Designing a minibinder for a DUF3887 protein

The surface this binder covers is a largely helical face of a DUF3887 domain-containing protein from Acinetobacter guillouiae, where aromatic and aliphatic side chains lie among a few polar ones. The 92-residue minibinder meets it mainly with its second and third helices. All structures and binding effects described here are predicted by computation, not measured.

Target sequence: MKRLFLILFAILISNSIFAQSENYKIAMDNFINNYNADQYEKIYDVFSAEMKKTLPLEKTKQFFSGLKSQAGKI

Starting binder: DEELIEELIKLLKKLVKIAKENGEKFFGEYSLFSGLVTIVEKLKKKKKPVDVKPLLSILKPVIEAFIELFKKSNIDVADVEESFHKIFGVSN

Structure prediction before any mutation:
Amino acid sequence: MKRLFLILFAILISNSIFAQSENYKIAMDNFINNYNADQYEKIYDVFSAEMKKTLPLEKTKQFFSGLKSQAGKI
Amino acid sequence: DEELIEELIKLLKKLVKIAKENGEKFFGEYSLFSGLVTIVEKLKKKKKPVDVKPLLSILKPVIEAFIELFKKSNIDVADVEESFHKIFGVSN
């Protein structure tokens, strides 16, 4: 019984610490994968509403297509 | 050209810092600018000469738009604007 409480406590602490780090890592991995695969609409789809106003879909596609032409895959 | 690439990386890192420091609502901007830092850093490491002018032409209007977005959010962008003008020649 004491081991179960220690394991649950460790899981709760680990989940709190890693949850925020995991979100940033997932976002970066998704960006890199979509950029490399020319899936620019998928990058645009996760933009906030304010980012979509700043860089509308057609401008987003033009931006990343031009950038990909210069930089290649990452 | 190498000096301009280094100044561009510094500018992009300032944008990352602003997005990170001003809350989770700028998570998308943080992700975008961090991705751009990665891309430009890989360009810097290539042994083949890189023509920076097309790259700067592509980045300039996008960086300007997001500087304006930060200004609308009442974020101090003076340091970023100084770096921007150093690269793009507006305030020299």
């Amino acid at each position: 019984m004491k081991r179960l409480f220690l394991i649950l406590f460790a899981i709760l602490i680990s989940n709190s610490i890693f949850a925020q780090s995991e979100n940033y890592k997932i976002a970066m991995d998704n960006f890199i994968n979509n950029y490399n695969a020319d899936q620019y609409e998928k990058i645009y789809d996760v933009f906030s509403a304010e980012m979509k106003k700043t860089l509308p879909l057609e401008k987003t596609k033009q931006f990343f297509s031009g950038l990909k032409s210069q930089a290649g895959k990452i | 050209d190498e000096e301009l690439i280094e100044e561009l990386i510094k500018l992009l890192k300032k944008l990352v810092k602003i997005a990170k420091e001003n809350g989770e609502k700028f998570f998308g901007e943080y992700s975008l600018f961090s991705g751009l830092v990665t891309i430009v850093e890989k360009l810097k490491k290539k042994k083949k000469p890189v023509d920076v002018k097309p790259l700067l032409s592509i980045l300039k209007p996008v960086i300007e738009a997001f500087i304006e977005l930060f200004k609308k959010s009442n974020i101090d962008v003076a340091d970023v604007e100084e770096s921007f003008h150093k690269i793009f020649g507006v305030s020299n």

Every mutation is in the binder. Each mutant is made from, and compared with, the best design so far, called the parent.

1. Is S31L tolerated without loss of predicted affinity? Yes, and predicted affinity even improves. In helix 2, the binder's Ser31 only grazes the target's Ala27, Met28 and Phe31, whereas leucine settles against them, although binder Ser34 loses its contact with Met28. A larger, nonpolar side chain probably covers this greasy patch better than a small, polar one. This mutant becomes the parent.

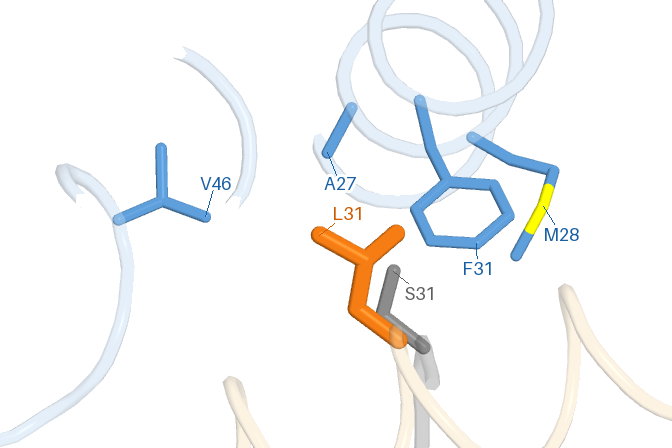
S31L beside target Ala27, Met28, Phe31 and Val46, with the old side chain gray, the new one orange and target residues blue, as in all the close-ups. Only one of the repeated predictions is pictured each time, with dashes for its possible hydrogen bonds; some don't hold up in repeat predictions, and the text doesn't count them.

2. Does G35Y make the modelled binder less sticky toward the target? Yes, much less sticky. Gly35, in helix 2, hardly reaches target Met28 and Phe31, while tyrosine lies against target Phe31, Ile32, Tyr35 and Ile74. Binder Leu36 gains target Leu67, and binder Phe66 loses target Leu55. The contacts alone do not explain the drop, though burying a hydroxyl among nonpolar groups could be costly. The parent stays.

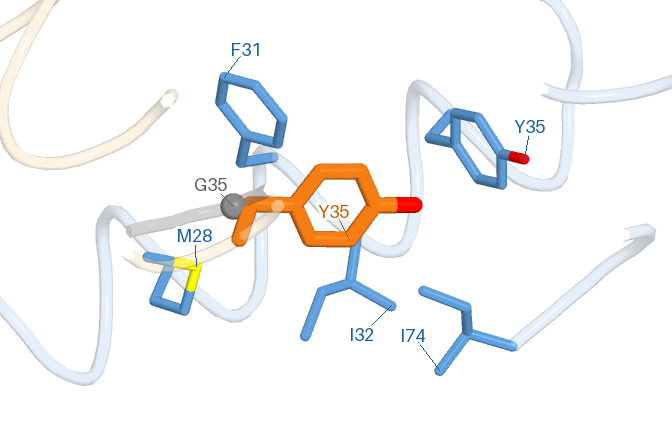
G35Y with target Met28, Phe31, Ile32, Tyr35 and Ile74.

3. What is the net effect of L69A on predicted binding? A net loss. Leu69, in helix 3, spans target Glu50 and Thr54, but alanine reaches only Glu50. Binder Phe66 also loses target Thr54 and Leu55, and binder Leu32 trades target Met51 for Phe31. New hydrogen bonds from binder Glu29 to target Ser48 apparently cannot make up for the thinner packing, and leucine is retained.

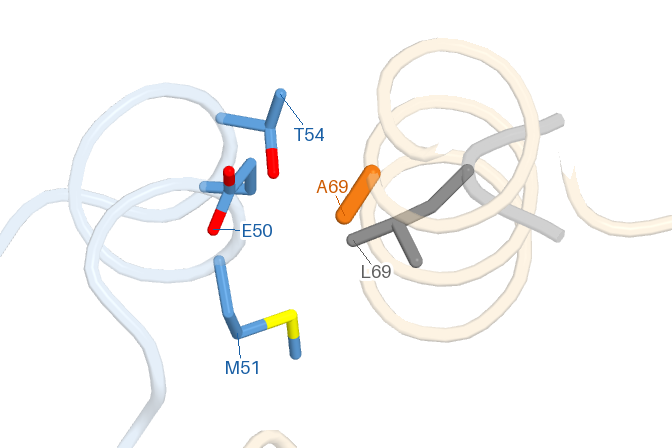
L69A with target Glu50, Met51 and Thr54.

4. Can the binder take L31M without losing predicted affinity? Yes, with affinity about unchanged. Methionine keeps target Phe31 but exchanges Ala27 and Met28 for Val46 and Phe47. Meanwhile binder Phe27 picks up target Asn23, and binder Ser34 regains Met28. One flexible, nonpolar side chain seems about as good here as the other, and the parent keeps leucine.

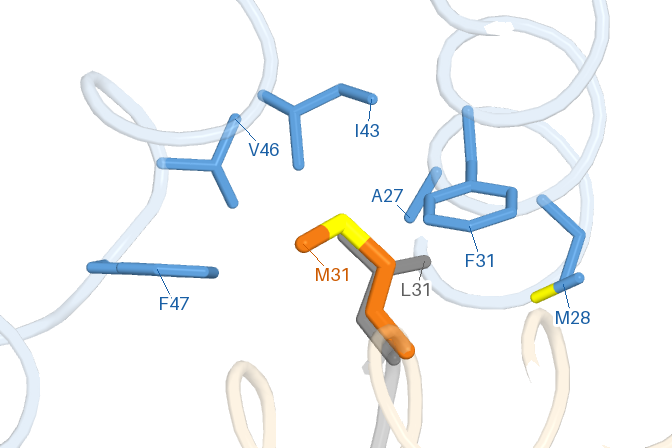
L31M with target Ala27, Met28, Phe31, Ile43, Val46 and Phe47.

5. With I39V, is the binder predicted to become less sticky? No, it is about equally sticky. At this helix 2 position, isoleucine and valine both meet target Tyr35, Leu67 and Ile74, so the extra carbon of isoleucine appears dispensable. The parent is unchanged.

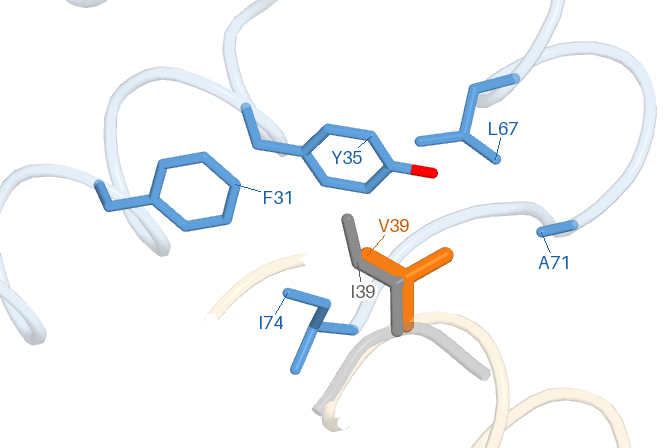
I39V with target Phe31, Tyr35, Leu67, Ala71 and Ile74.

6. What happens to computed binding when the parent acquires L31F? It suffers a large loss. The ring keeps leucine's contacts with target Ala27, Met28 and Phe31 and adds Val46. In helix 3, however, binder Val62 and Phe66 lose target Leu55, and binder Leu69 loses Glu50. A rigid ring may change how the whole binder sits, at the expense of packing elsewhere. Leucine stays.

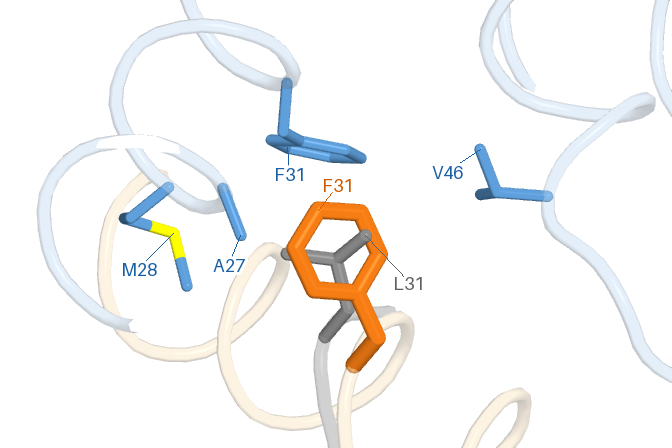
L31F with target Ala27, Met28, Phe31 and Val46.

7. Is F66L tolerated without loss of modelled affinity? No, affinity falls sharply. From helix 3, Phe66 covers target Met51, Thr54 and Leu55, whereas leucine makes no lasting contact. Binder Leu32 shifts from target Met51 to Phe47, binder Ala65 meets Thr54, and binder Glu29 hydrogen-bonds to Ser48. Being nonpolar is evidently not enough, and the ring's reach and shape probably matter. The mutant is set aside.

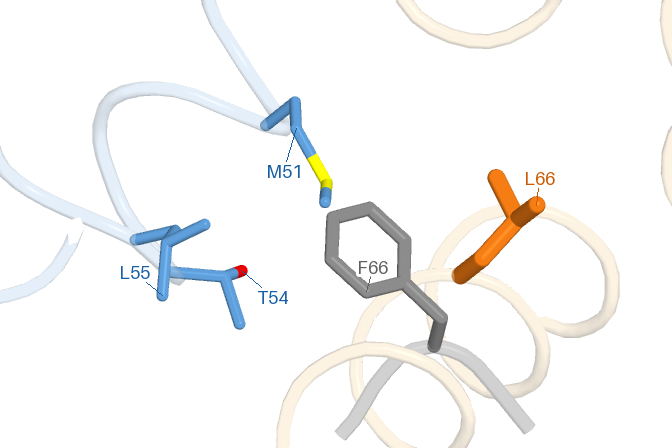
F66L with target Met51, Thr54 and Leu55.

8. Does L32M leave the binder less sticky in the prediction? Yes, far less. Leu32, in helix 2, sits against target Met51 and Phe64, and methionine keeps both while adding Phe63. Yet binder Val62 and Phe66 part from target Leu55, and binder Leu69 from Glu50. The longer side chain may disturb the seating of helix 3, so that a local gain costs more elsewhere. Leu32 is kept.

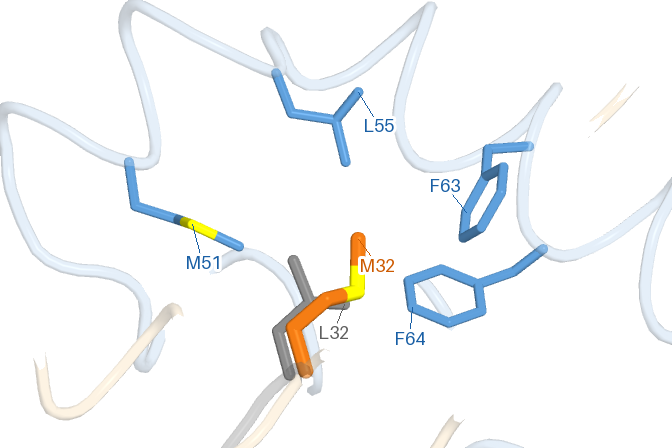
L32M with target Met51, Leu55, Phe63 and Phe64.

9. What is the net effect of E29T+L59K+F66Y on predicted binding? A large net loss. In the parent, Glu29 of helix 2 touches target Met51, Leu59 of helix 3 touches Phe63, and Phe66 covers Met51, Thr54 and Leu55. The mutant cannot be placed reliably on the target, so its contacts are unknown. A charge and a hydroxyl in nonpolar packing are plausible liabilities, but no single mutation can be blamed. None is kept.

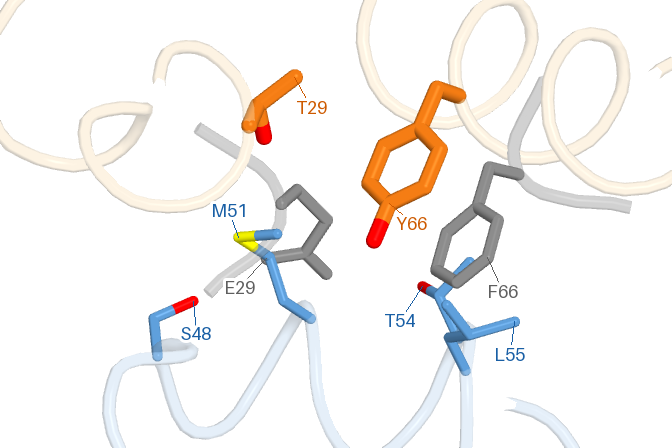
F66Y and E29T with target Ser48, Met51, Thr54 and Leu55.

10. Does predicted affinity survive L32H+L55Y+I58A? No, it drops steeply. In the parent, Leu32 meets target Met51 and Phe64, while in helix 3 Leu55 skims target Leu67 and Gln70 and Ile58 lies on Phe63 and Gly66. The mutant yields no trustworthy bound structure. A polar histidine, a bulky tyrosine and a shortened side chain might each spoil the fit, and their effects cannot be separated. The parent stands.

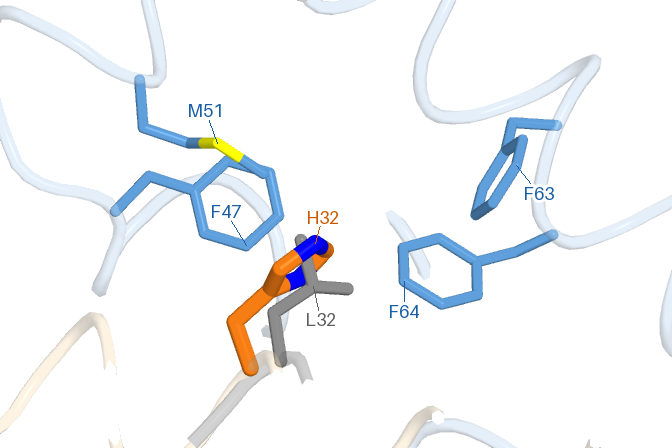
L32H with target Phe47, Met51, Phe63 and Phe64.

11. Is the S34K mutant expected to be less sticky? No, it is about as sticky as the parent. Ser34, in helix 2, only brushes target Met28, while lysine rests against it, presumably through its hydrocarbon stem. The added contact brings no clear benefit, and serine remains.

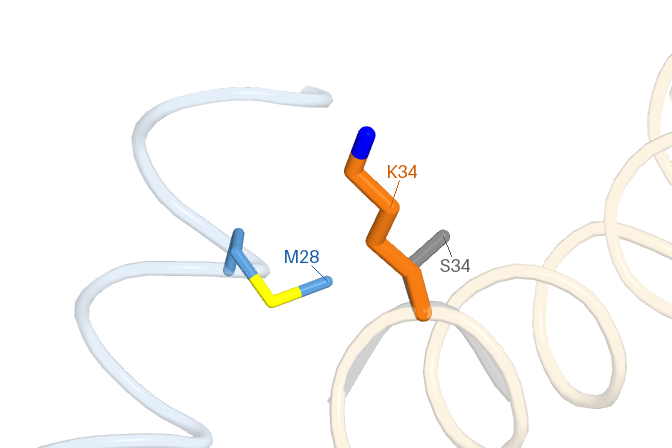
S34K with target Met28.

12. What does I39V+P54K+G89N do to computed binding overall? It brings a net gain. Val39 keeps target Tyr35, Leu67 and Ile74, and Lys54 in helix 3 touches target Gln70 as proline does. Loop position 89 has no persistent target contact either way, and binder Glu24 loses a hydrogen bond to target Gln20. These contacts do not explain the gain. I39V alone is about neutral, which points to the other mutations or to the combination. All three enter the new parent.

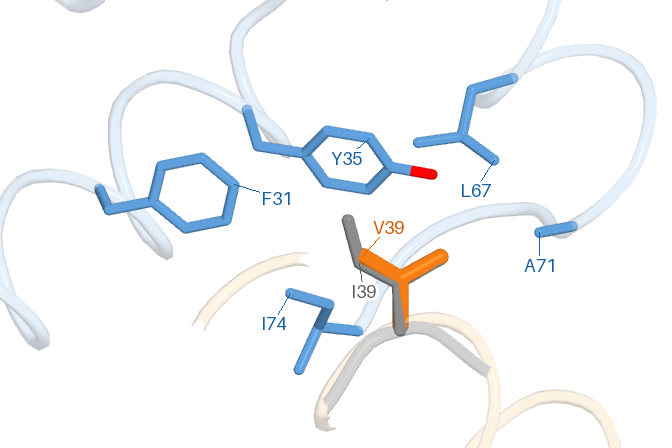
I39V with target Phe31, Tyr35, Leu67, Ala71 and Ile74.

13. Is F66W tolerated without loss of predicted affinity? No, the loss is large. Tryptophan retains target Met51 and Leu55 but misses Thr54, and binder Thr38 loses target Ile74. With leucine also faring badly here, the site seems to suit the particular size and shape of phenylalanine, which stays.

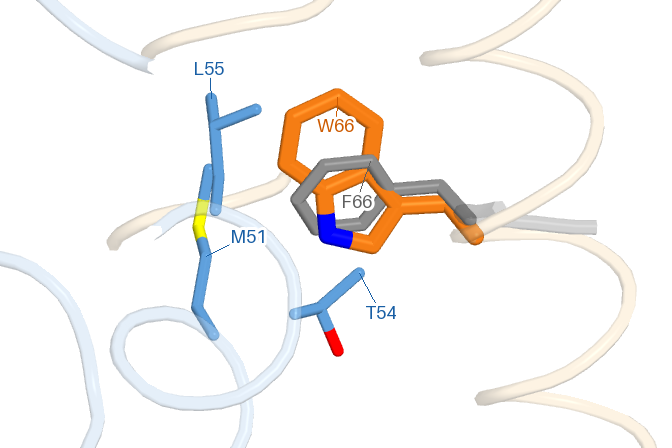
F66W with target Met51, Thr54 and Leu55.

14. Does D51N make the modelled binder less sticky? No, it is about equally sticky. This loop residue only skims target Gln70, whether as aspartate or asparagine, so its charge seems to matter little. The parent keeps aspartate.

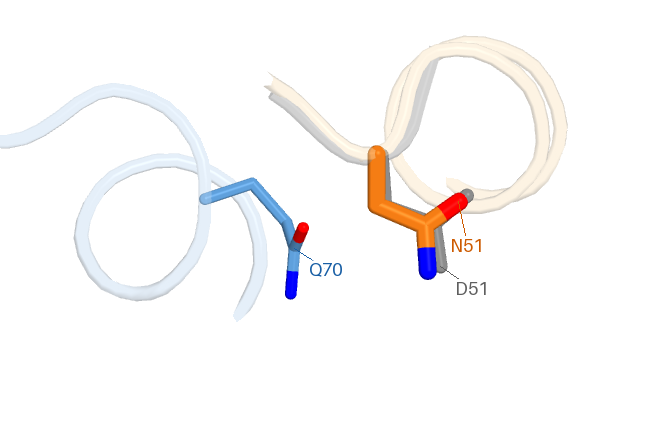
D51N with target Gln70.

15. What is the net effect of F26Y on predicted binding? Essentially none. Neither ring at this loop position stays in touch with the target, which may be why the added hydroxyl is harmless. Binder Glu24 regains its hydrogen bond to target Gln20 without clear benefit, and the parent is unchanged.

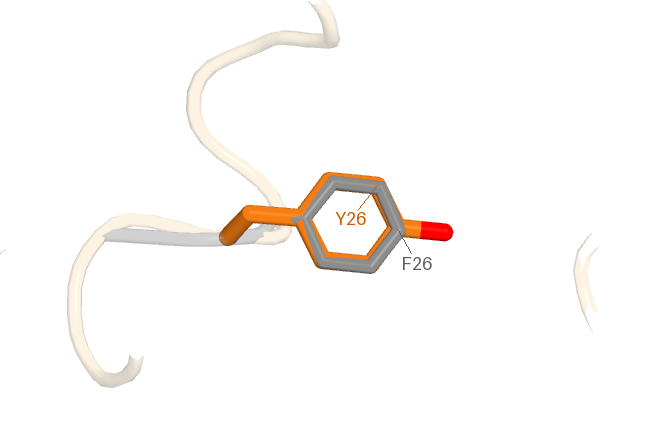
F26Y, with no target residue near enough to be drawn.

16. Can the binder accept L31Y+L55K+F66E without losing computed affinity? No, affinity is lost. Binder Tyr31 keeps target Ala27, gives up Met28, lies against Asn30, Phe31, Ile43 and Val46, and hydrogen-bonds to Asn30 and Asn34. Binder Lys55 meets target Gly66 instead of skimming Leu67 and Gln70. Glu66 merely grazes target Met51, abandoning Thr54 and Leu55. Elsewhere, binder Lys20 and Phe27 gain contacts, while Lys54, Ile58 and Val62 in helix 3 lose some. Removing the Phe66 ring is a plausible cause, but it is not isolated here. The parent stays.

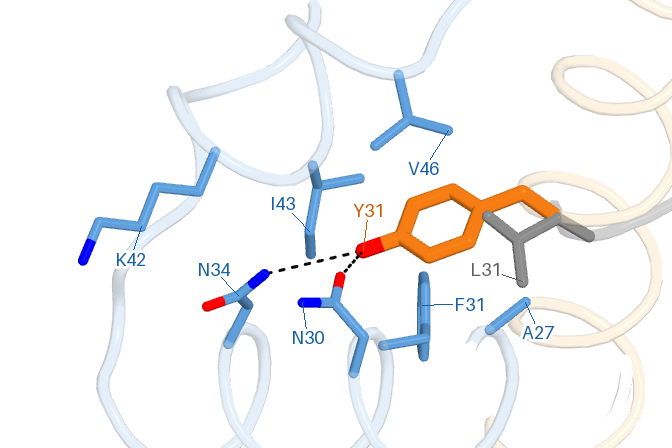
L31Y with target Ala27, Asn30, Phe31, Asn34, Lys42, Ile43 and Val46.

17. With G35F, is the binder predicted to become less sticky? No, it becomes stickier. Where glycine scarcely meets target Met28 and Phe31, phenylalanine nestles among target Phe31, Ile32, Tyr35, Phe64 and Ile74. Binder Leu31 gains target Tyr24, although binder Thr38 and Lys42 lose their packing with Ile74 and Val39 loses Tyr35. The ring probably fills a nonpolar hollow. The contrast with G35Y suggests that a hydroxyl is unwelcome there, though the two mutants have different parents. This mutant becomes the parent.

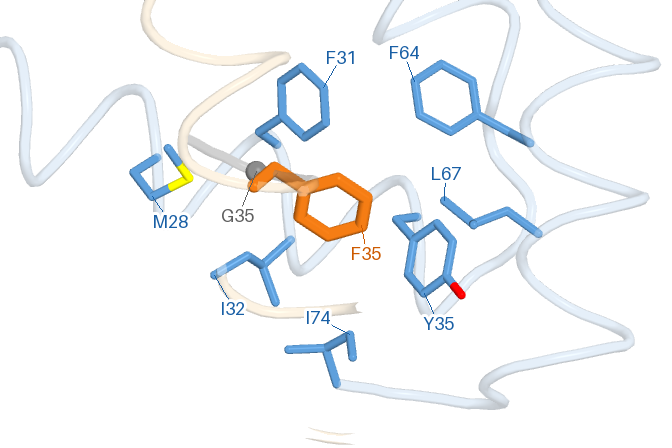
G35F with target Met28, Phe31, Ile32, Tyr35, Phe64, Leu67 and Ile74.

18. What is the net effect on predicted binding when this parent acquires L31F? A net loss. The ring meets the same target residues as leucine, namely Tyr24, Ala27, Met28 and Phe31, but binder Phe27 loses target Ala27 and binder Leu69 loses Thr54. As in mutant 6, the extra bulk seems to unsettle other contacts. Leucine is retained.

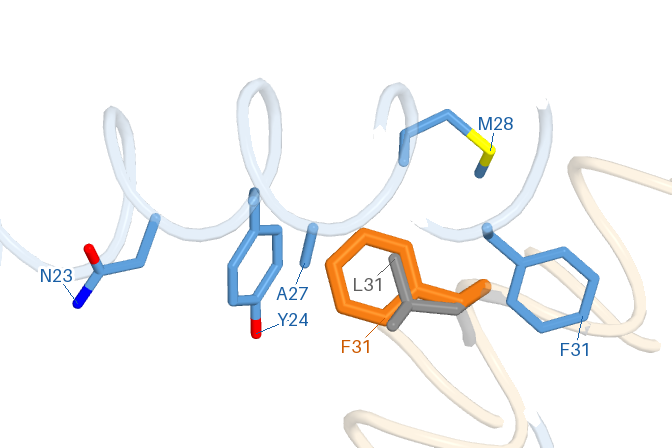
L31F with target Asn23, Tyr24, Ala27, Met28 and Phe31.

19. Is D51N tolerated in this parent without loss of predicted affinity? Yes, with affinity about unchanged. Both side chains again make only glancing contact with target Gln70, consistent with a minor role for this loop position. The mutation is not carried forward.

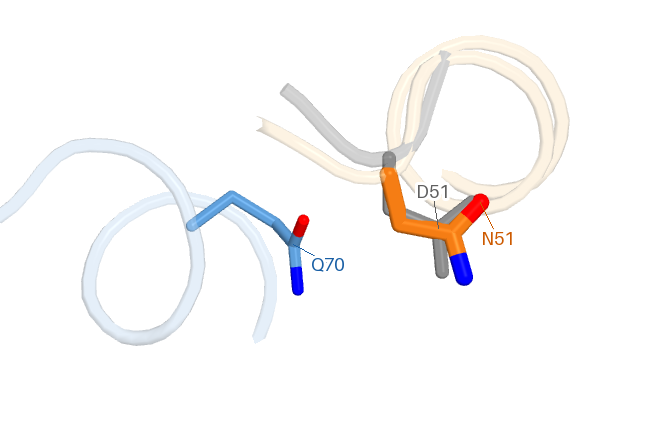
D51N with target Gln70.

The best design overall is mutant 17, which carries S31L+G35F+I39V+P54K+G89N. It is predicted to bind far better than the starting binder, and its interface is modelled with confidence.

Final binder: DEELIEELIKLLKKLVKIAKENGEKFFGEYLLFSFLVTVVEKLKKKKKPVDVKKLLSILKPVIEAFIELFKKSNIDVADVEESFHKIFNVSN

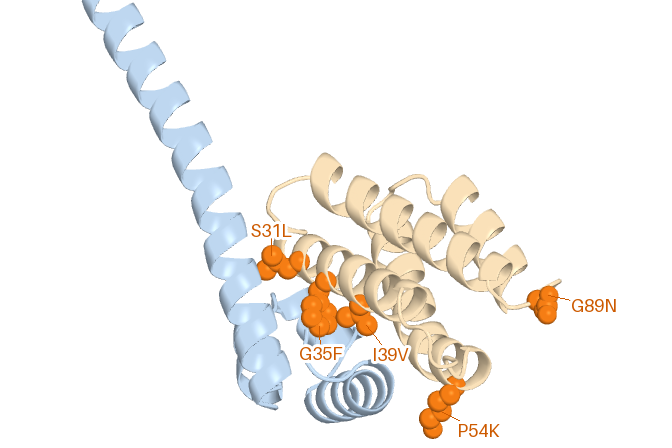
The whole final complex, with the target pale blue, the binder pale orange and the side chains that differ from the start shown as orange spheres.

On this target, the predictions favor closely fitted nonpolar side chains from two helices. In binder helix 2, they favor leucine at 31 against target Tyr24, Ala27, Met28 and Phe31, with methionine about as good. They also favor leucine at 32 against target Phe31, Met51 and Phe64, and phenylalanine at 35 in the hollow lined by target Phe31, Ile32, Tyr35, Phe64 and Ile74. Valine or isoleucine serves at 39, beside target Leu67 and Ile74. In helix 3, the preference is for phenylalanine at 66 over target Met51, Thr54 and Leu55, and for leucine rather than alanine at 69, reaching Glu50 and Thr54.

Binder Phe27 and Tyr30 also cover target Tyr24, and binder Leu36, Ile58, Leu59 and Val62 surround target Phe63, though none is tested alone. Binder positions 26, 34 and 51 seem indifferent to the mutations tried.

The predictions argue against phenylalanine at binder position 31, methionine at 32, tyrosine at 35, and leucine or tryptophan at 66. They also disfavor the tested combinations that put polar or charged groups into the nonpolar interface. An added contact is no guarantee of better predicted binding, especially when helix 3 loses its hold around target Glu50, Thr54 and Leu55.